# Notebook: nanobody candidates against ApaG

Target, protein ApaG from Pseudomonadota (possibly one domain of it): MDSFTTKTYSEITHAIRVSATPFFIDEESSHEQSQYLWAYQIRIENLSPHEVQLKRRHWEILDAYGHKQLIDGDGIIGQQPTIKPGDAIEYTSSAPLPTPSGVMQGYYVMVSNTGEELEVTIPAFSLDSPYQARIIN

Starting nanobody, numbered sequentially along the chain: EVQLVESGGGLVQTGDSLRLSCAASGSWSLLAFEAWFRQAPGKQRELVARVLSSGLTHYADFAKVRFTISRDTAKQTVYLQMSSLRPEDTAVYYCAVRNVTGRYWGQGTQVTVSS

The two are predicted to dock like this:
Amino acid sequence: MDSFTTKTYSEITHAIRVSATPFFIDEESSHEQSQYLWAYQIRIENLSPHEVQLKRRHWEILDAYGHKQLIDGDGIIGQQPTIKPGDAIEYTSSAPLPTPSGVMQGYYVMVSNTGEELEVTIPAFSLDSPYQARIIN
Amino acid sequence: EVQLVESGGGLVQTGDSLRLSCAASGSWSLLAFEAWFRQAPGKQRELVARVLSSGLTHYADFAKVRFTISRDTAKQTVYLQMSSLRPEDTAVYYCAVRNVTGRYWGQGTQVTVSS
């Protein structure tokens, strides 16, 4: 366990649980060059009675300067996976920022086997690093 | 839990090429990076090369020209292609991977380069 506590953020929408666990990649970051990298592990669990297919992702990334980056694309990691009832998928991706902290949030667009389009919330989570400002009680 | 097994080491001559392989258990979709390190006798373990989940690679200065890291996600294997080997490349080479719980190491494979 490093000096920063790993935290998992979770939210359920349309009986789909999305969990996000961010972690700082010190090995690929440079405080001197204002280059900071996080990875984040995503788990998507289908608690519904219907098979769903992940079609698109939307991300909103806010850095500590207040600059917002929007990402809207097909699938995740190059795939549009189908998740059966009771199943889950997991993947890890990364986010570079010019600041030592930030926030990510967003949603997936999924289609159920009934043809219904679902907007599945990705919980907002903080990107924390050893270089960010600390609040002292 | 991730378990790693390196292979491909051995005794070679100066100028030879060698490819190291590292096979992993567990799901590689959860890895943030895979890497090779080496440790020569009497020296500290040092990075050779790293490949991120994005496909981006990073090399130590001594490796930039002569070594190539690559991976085959389907086989859950990471490779280190070494060319133009020199006696100073003699070391135990370690595979490493990083996920949310930490960094995991293989047992190492010996590479010995004779003059």
């Amino acid at each position: 366990m490093d000096s920063f506590t790993t935290k998992t953020y979770s939210e359920i929408t349309h009986a789909i649980r999305v969990s996000a666990t961010p972690f700082f990649i010190d090995e690929e970051s440079s405080h001197e060059q204002s280059q900071y990298l996080w990875a984040y592990q995503i788990r998507i669990e289908n608690l519904s009675p219907h098979e769903v297919q992940l079609k698109r992702r939307h991300w909103e990334i806010l850095d500590a300067y207040g600059h917002k980056q929007l990402i809207d694309g097909d699938g995740i990691i190059g795939q549009q996976p189908t998740i059966k009832p009771g199943d889950a998928i997991e993947y890890t991706s990364s986010a570079p920022l010019p600041t030592p902290s930030g926030v990510m949030q967003g949603y997936y667009v999924m289609v159920s086997n009934t043809g219904e389009e679902l907007e599945v919330t990705i919980p907002a989570f903080s990107l924390d690093s050893p270089y960010q400002a600390r609040i002292i009680n | 839990e991730v378990q790693l097994v390196e292979s491909g080491g051995g005794l070679v001559q100066t100028g030879d090429s060698l490819r190291l392989s590292c096979a992993a258990s567990g799901s590689w979709s959860l890895l943030a990076f895979e890497a090779w390190f080496r440790q020569a006798p009497g020296k500290q373990r040092e990075l050779v090369a790293r490949v991120l989940s994005s496909g981006l690679t990073h090399y130590a200065d001594f490796a930039k020209v002569r070594f190539t890291i690559s991976r085959d996600t389907a086989k859950q294997t990471v490779y280190l292609q070494m060319s133009s080997l020199r006696p100073e490349d003699t070391a135990v080479y370690y595979c490493a991977v990083r996920n949310v719980t930490g960094r995991y190491w293989g047992q190492g494979t010996q590479v010995t380069v004779s003059s």

Every structure here, and every direction of change in binding, is computed; none has been confirmed by measurement.

## 1. F33→Y with L52→F

Two substitutions go into the starting design, the first incumbent. In CDR1, F33 packs against target I25 and E27; in CDR2, L52 packs against target E28 and L37.

The predicted effect of F33→Y plus L52→F on binding, judged against the incumbent, is a reduction. The model gives no reliable placement for either new side chain. Y33 adds a polar hydroxyl and F52 a bulkier ring, and either may suit these spots poorly; the pair can't be separated. The incumbent stays.

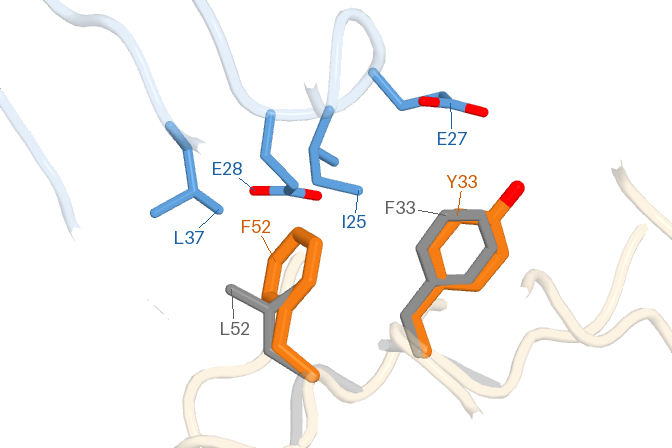
F33→Y and L52→F laid onto the earlier pose, near target I25, E27, E28 and L37; old side chains are gray, new ones orange and target residues blue. Throughout, dashed lines are the polar contacts of just the one model drawn; only those that persist from model to model count as bonds in the text.

## 2. L31→M with R98→Y

L31, in CDR1, makes only marginal contact with target T92. R98, in CDR3, does much more: it packs on target F23 and I25, hydrogen-bonds to the backbone of F24 and forms a salt bridge with E27.

Mutation: L31→M, R98→Y | predicted binding call: weakened relative to the incumbent. The new contacts can't be read with confidence. Tyrosine has no positive charge to offer target E27, a plausible part of the loss. The incumbent stays.

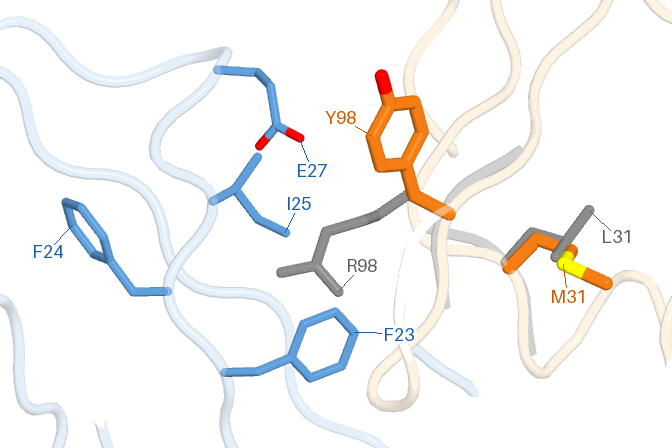
L31→M and R98→Y laid onto the earlier pose, near target F23, F24, I25 and E27.

## 3. S54→P

This candidate carries one substitution, in CDR2. S54 has no lasting contact with the target.

Were the binder to take on S54→P, the predicted result would be a loss of binding. P54 has no dependable modelled position, and since S54 wasn't touching the target, the contacts don't explain the result. The incumbent stays.

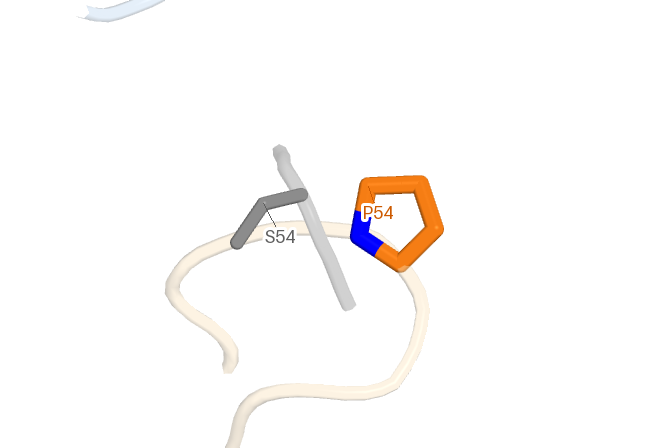
S54→P laid onto the earlier pose, with no target residue close enough to be drawn.

## 4. L31→S with R98→Y

R98→Y returns with a different partner. L31 still only grazes target T92, while R98 holds its salt bridge to target E27, its hydrogen bond to the F24 backbone and its packing on F23 and I25.

L31→S plus R98→Y likely disfavors complex formation, by the prediction. Again the interface can't be modelled reliably. The lost charge at 98 is common to this candidate and candidate 2, so it may be a shared cost, though neither test isolates it. The incumbent stays.

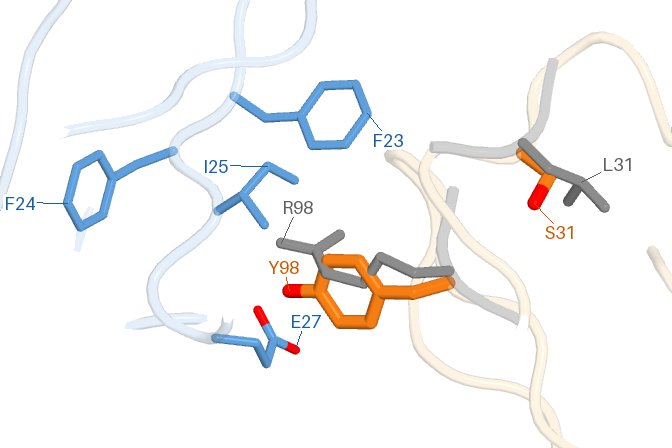
L31→S and R98→Y laid onto the earlier pose, near target F23, F24, I25 and E27.

## 5. R50→H with R98→N

Both substitutions replace arginines facing acidic target residues. R50, in CDR2, packs on target E27 and E28 and forms a salt bridge with E28; R98 pairs with E27 and also contacts F23, F24 and I25.

Assessed R50→H plus R98→N; the binder is predicted to underperform the incumbent. No trustworthy contacts emerge for H50 or N98. Asparagine is neutral and histidine mostly so, which probably weakens the attraction to the target's glutamates. The incumbent stays.

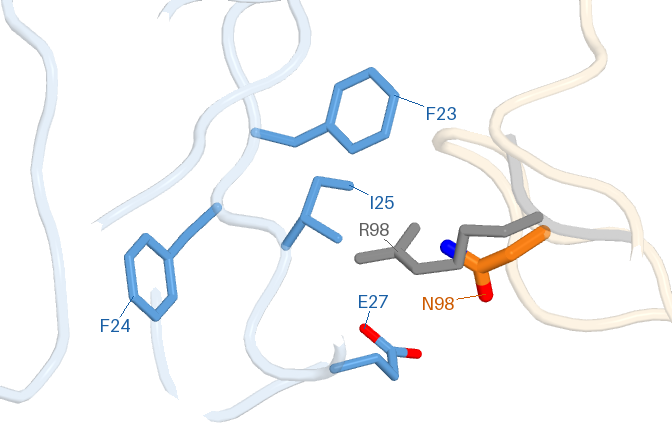
R98→N laid onto the earlier pose, near target F23, F24, I25 and E27.

## 6. R50→Q with R98→K

The same two arginines change again, and this time position 98 keeps its positive charge. The contacts at stake are the same: R50 with target E27 and E28, R98 with F23, F24, I25 and E27.

In the R50→Q, R98→K variant, recognition of the target is predicted to be poorer than in the incumbent. The new side chains can't be placed confidently. Q50 gives up a charge near target E28, a possible cause; K98 evidently doesn't make up for it. The incumbent stays.

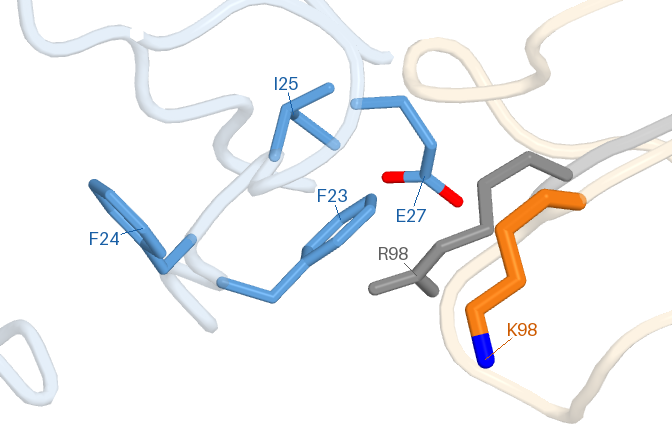
R98→K laid onto the earlier pose, near target F23, F24, I25 and E27.

## 7. S29→W with A32→V

Both substitutions fall in CDR1. S29 contributes a backbone-to-backbone hydrogen bond with target T92, and A32 packs on target F23.

The predicted effect of S29→W plus A32→V on binding, judged against the incumbent, is an improvement. W29 keeps the T92 backbone bond and packs on target I76, Q79, P81 and Y91, while V32 packs on I25. The pose shifts: W28 gains I77 and Q79, F33 trades I25 and E27 for E28, and L30 loses Q41. The large aromatic surface of W29 likely helps, though V32 arrives with it. Both are carried forward.

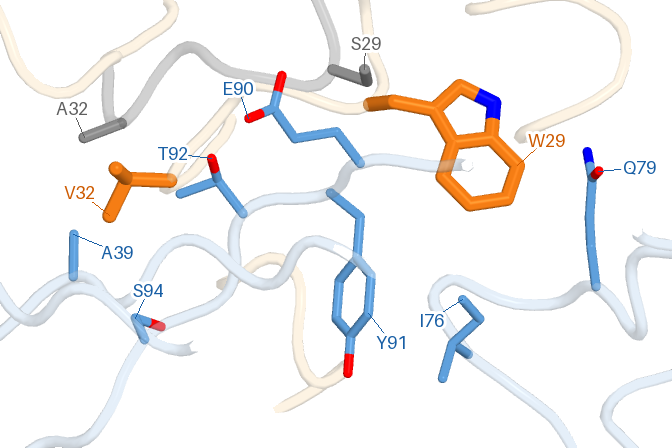
S29→W and A32→V, near target A39, I76, Q79, E90, Y91, T92 and S94.

## 8. F33→E

A single substitution is made in the new incumbent, where F33 packs on target E28.

Mutation: F33→E | predicted binding call: greatly weakened relative to the incumbent. E33 has no dependable modelled contacts. A negative side chain beside target E28 probably brings repulsion where there was packing. The incumbent stays.

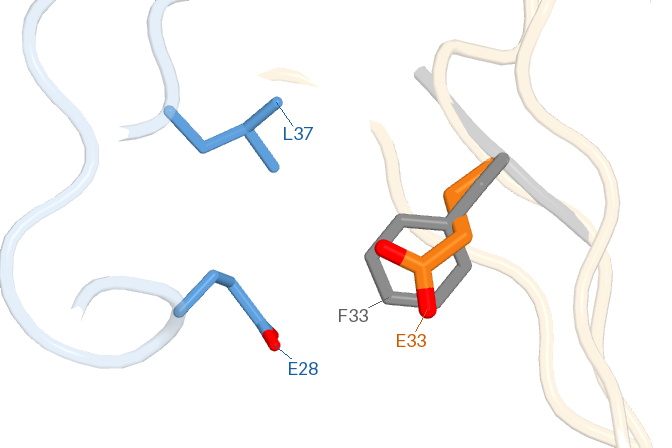
F33→E laid onto the earlier pose, near target E28 and L37.

## 9. W29→Y with L52→V

W29 packs on target I76, Q79, P81 and Y91 and keeps its backbone bond with T92. L52 now packs on target P96.

Were the binder to take on W29→Y and L52→V, the predicted result would be a large loss of binding. Neither new residue can be placed with confidence. Both are smaller than what they replace, so lost packing surface is a likely factor, with the shares unknown. The incumbent stays.

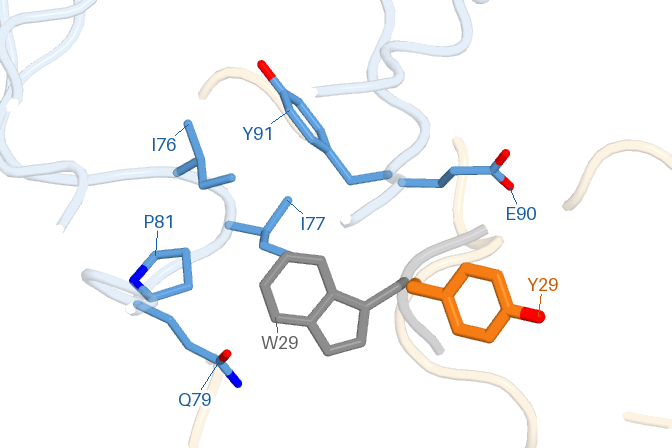
W29→Y, near target I76, I77, Q79, P81, E90 and Y91.

## 10. V32→S with R98→M

V32 packs on target I25. In the shifted pose, R98 packs on target E27 and E28 and forms salt bridges with both.

V32→S plus R98→M likely disfavors complex formation, and the predicted drop is large. The model settles on no clear contacts. Methionine can't replace arginine's charge opposite two glutamates, and serine is less greasy than valine beside I25; either or both could be to blame. The incumbent stays.

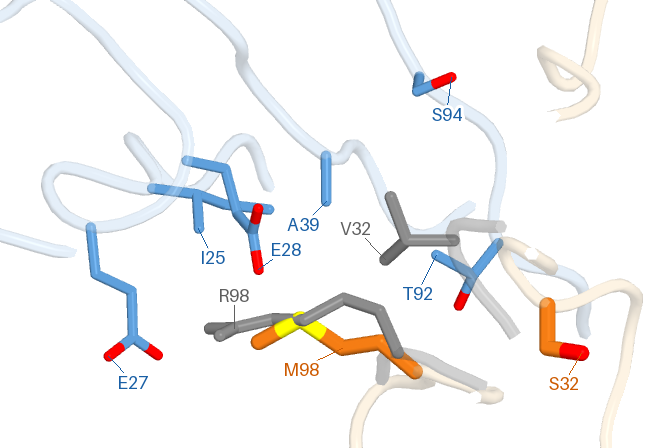
V32→S and R98→M laid onto the earlier pose, near target I25, E27, E28, A39, T92 and S94.

## 11. W29→F with V32→I

W29 still covers target I76, Q79, P81 and Y91 and bonds to the T92 backbone; V32 still packs on target I25.

Assessed W29→F plus V32→I; the binder is predicted to underperform the incumbent. The modelled contacts are too uncertain to read. Phenylalanine stays aromatic but is smaller than tryptophan, which may cost packing; I32 could also contribute. The incumbent stays.

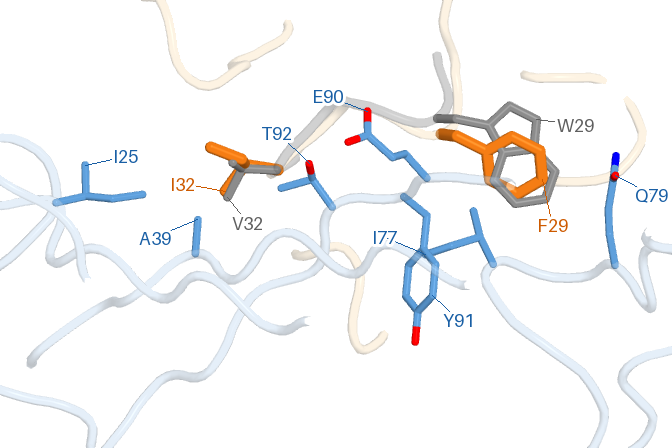
W29→F and V32→I, near target I25, A39, I77, Q79, E90, Y91 and T92.

## 12. S54→P with V100→I

S54→P is tried again, now in a changed background and with a CDR3 partner. S54 makes slight contact with target S93 and S94; V100 packs on target F23.

In the S54→P, V100→I variant, recognition of the target is predicted to be improved over the incumbent. P54 only brushes target R57, and I100 still packs on F23. Elsewhere, V32 gains a backbone hydrogen bond to S94 and L56 packs on P96, while W28 loses I77 and Q79. Isoleucine's extra bulk against F23 may help, but the two substitutions aren't separated. Both are carried forward.

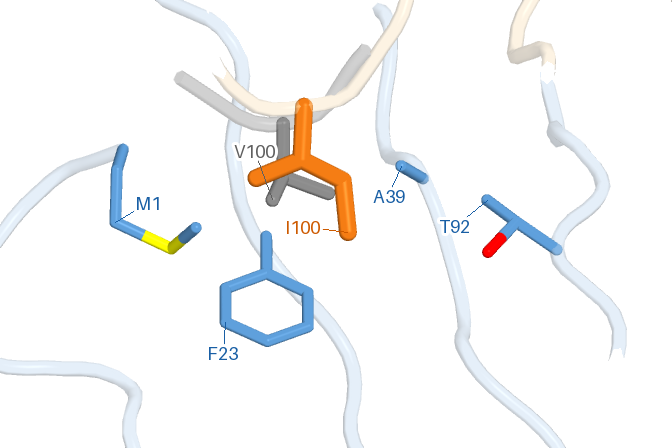
V100→I, near target M1, F23, A39 and T92.

## 13. W28→I with L30→R

W28 now has no steady target contact. L30 sits lightly against target Q41, E90, Y91 and T92.

The predicted effect of W28→I plus L30→R on binding, judged against the incumbent, is an improvement. I28 packs on target I77 and R30 forms a salt bridge with E90, though W29 loses its contact with P81. Opposite charges at R30 and E90 offer a likely reason, with I28 possibly adding to it. Both are carried forward.

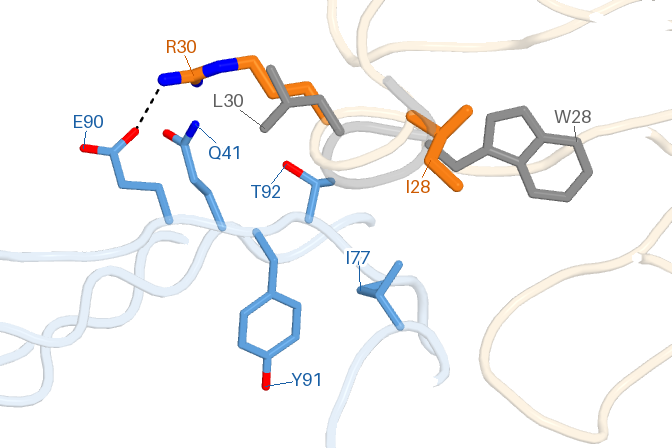
W28→I and L30→R, near target Q41, I77, E90, Y91 and T92.

## 14. L31→F with S53→A

L31 touches target T92 only marginally. S53, in CDR2, makes a backbone hydrogen bond to target S94.

Mutation: L31→F, S53→A | predicted binding call: improved relative to the incumbent. F31 still just grazes T92, and A53 swaps the S94 bond for packing on S93. W29 loses I77 and R50 loses its salt bridge with E28, so the listed contacts don't clearly explain the gain. Both are carried forward.

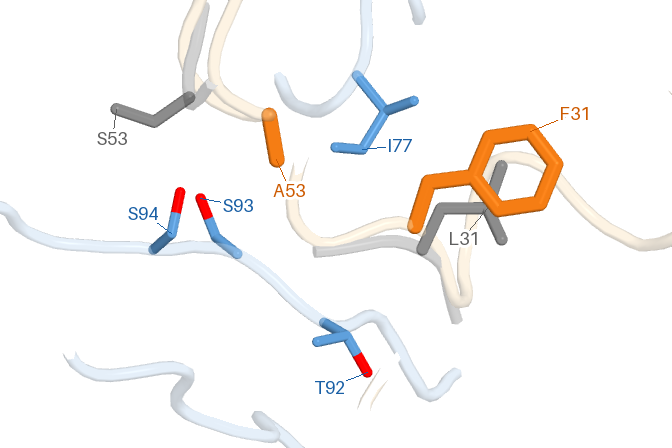
L31→F and S53→A, near target I77, T92, S93 and S94.

## 15. E34→M

One substitution is made at the end of CDR1, where E34 has no steady contact with the target.

Were the binder to take on E34→M, the predicted result would be an improvement in binding. M34 doesn't touch the target steadily either, so the contacts leave the gain unexplained. E34→M is carried forward.

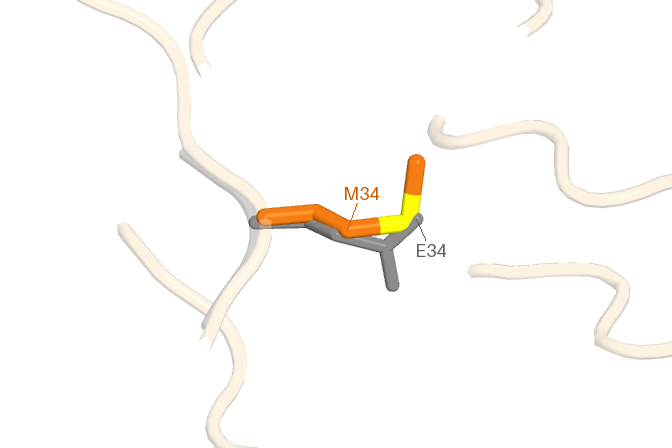
E34→M, with no target residue close enough to be drawn.

## 16. A53→G

A53 packs on target S93, and this substitution removes its small side chain.

A53→G likely disfavors complex formation, by the prediction. G53 makes a backbone hydrogen bond to target S94, W29 regains I77 and V32 packs on A39, yet these gains don't carry the day. Losing alanine's methyl group against S93 is a possible reason. The incumbent from candidate 15 stays.

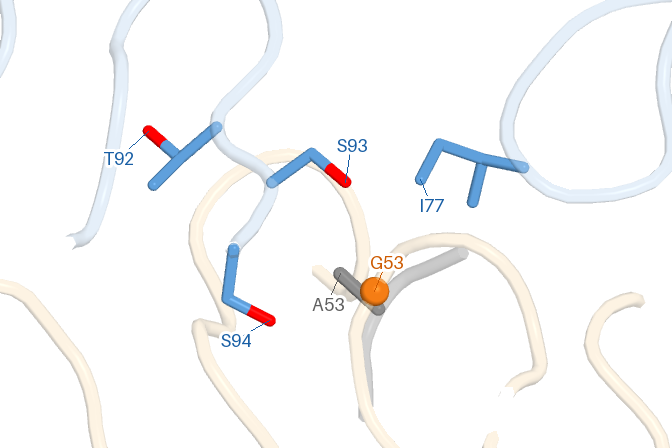
A53→G, near target I77, T92, S93 and S94.

## The final design

The overall best is candidate 15, predicted to bind far better than the starting design: EVQLVESGGGLVQTGDSLRLSCAASGSIWRFVFMAWFRQAPGKQRELVARVLAPGLTHYADFAKVRFTISRDTAKQTVYLQMSSLRPEDTAVYYCAVRNITGRYWGQGTQVTVSS

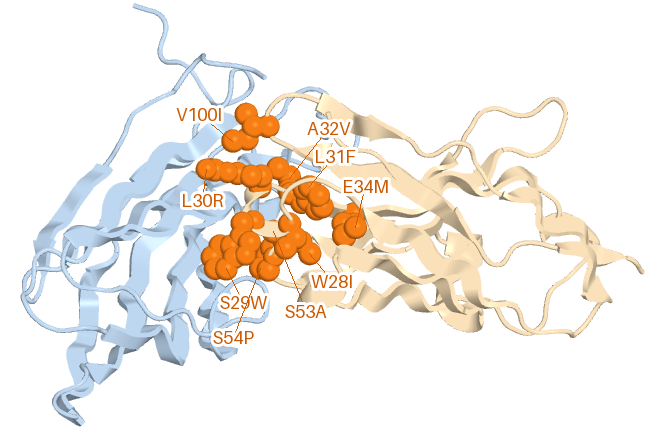
The whole final complex, with the target pale blue, the binder pale orange and side chains that differ from the start shown as orange spheres.

## What ApaG wants from a binder

The predictions favor a broad aromatic residue at 29: W29 covers target I76, Q79, P81 and Y91, and candidates with Y or F there fare worse, though each carried a second substitution. Nearby, I28 on I77 and R30 opposite E90 arrived together in a gain.

Position 33 favors an uncharged aromatic. F33→E, tested alone, is strongly disfavored beside target E28, while F33→Y was tried only with L52→F. Greasy, mid-sized residues look suitable at 32, 52 and 100, facing I25, L37 with P96, and F23 respectively; all the evidence there comes from paired substitutions.

Arginine is favored at 98, near target E27 and E28. Every replacement tried falls short, even lysine, but always alongside another change. R50 is less certain, since its salt bridge disappears in a candidate that improves.

At 53, alanine is favored over glycine in a direct test. Proline at 54 loses alone in the starting design but belongs to a later gain, so background or partner matters. M34 helps without touching the target, a reminder that contacts don't explain everything.

What the predictions advise against is negative charge facing the target's glutamates, and trimming the large side chain at 29.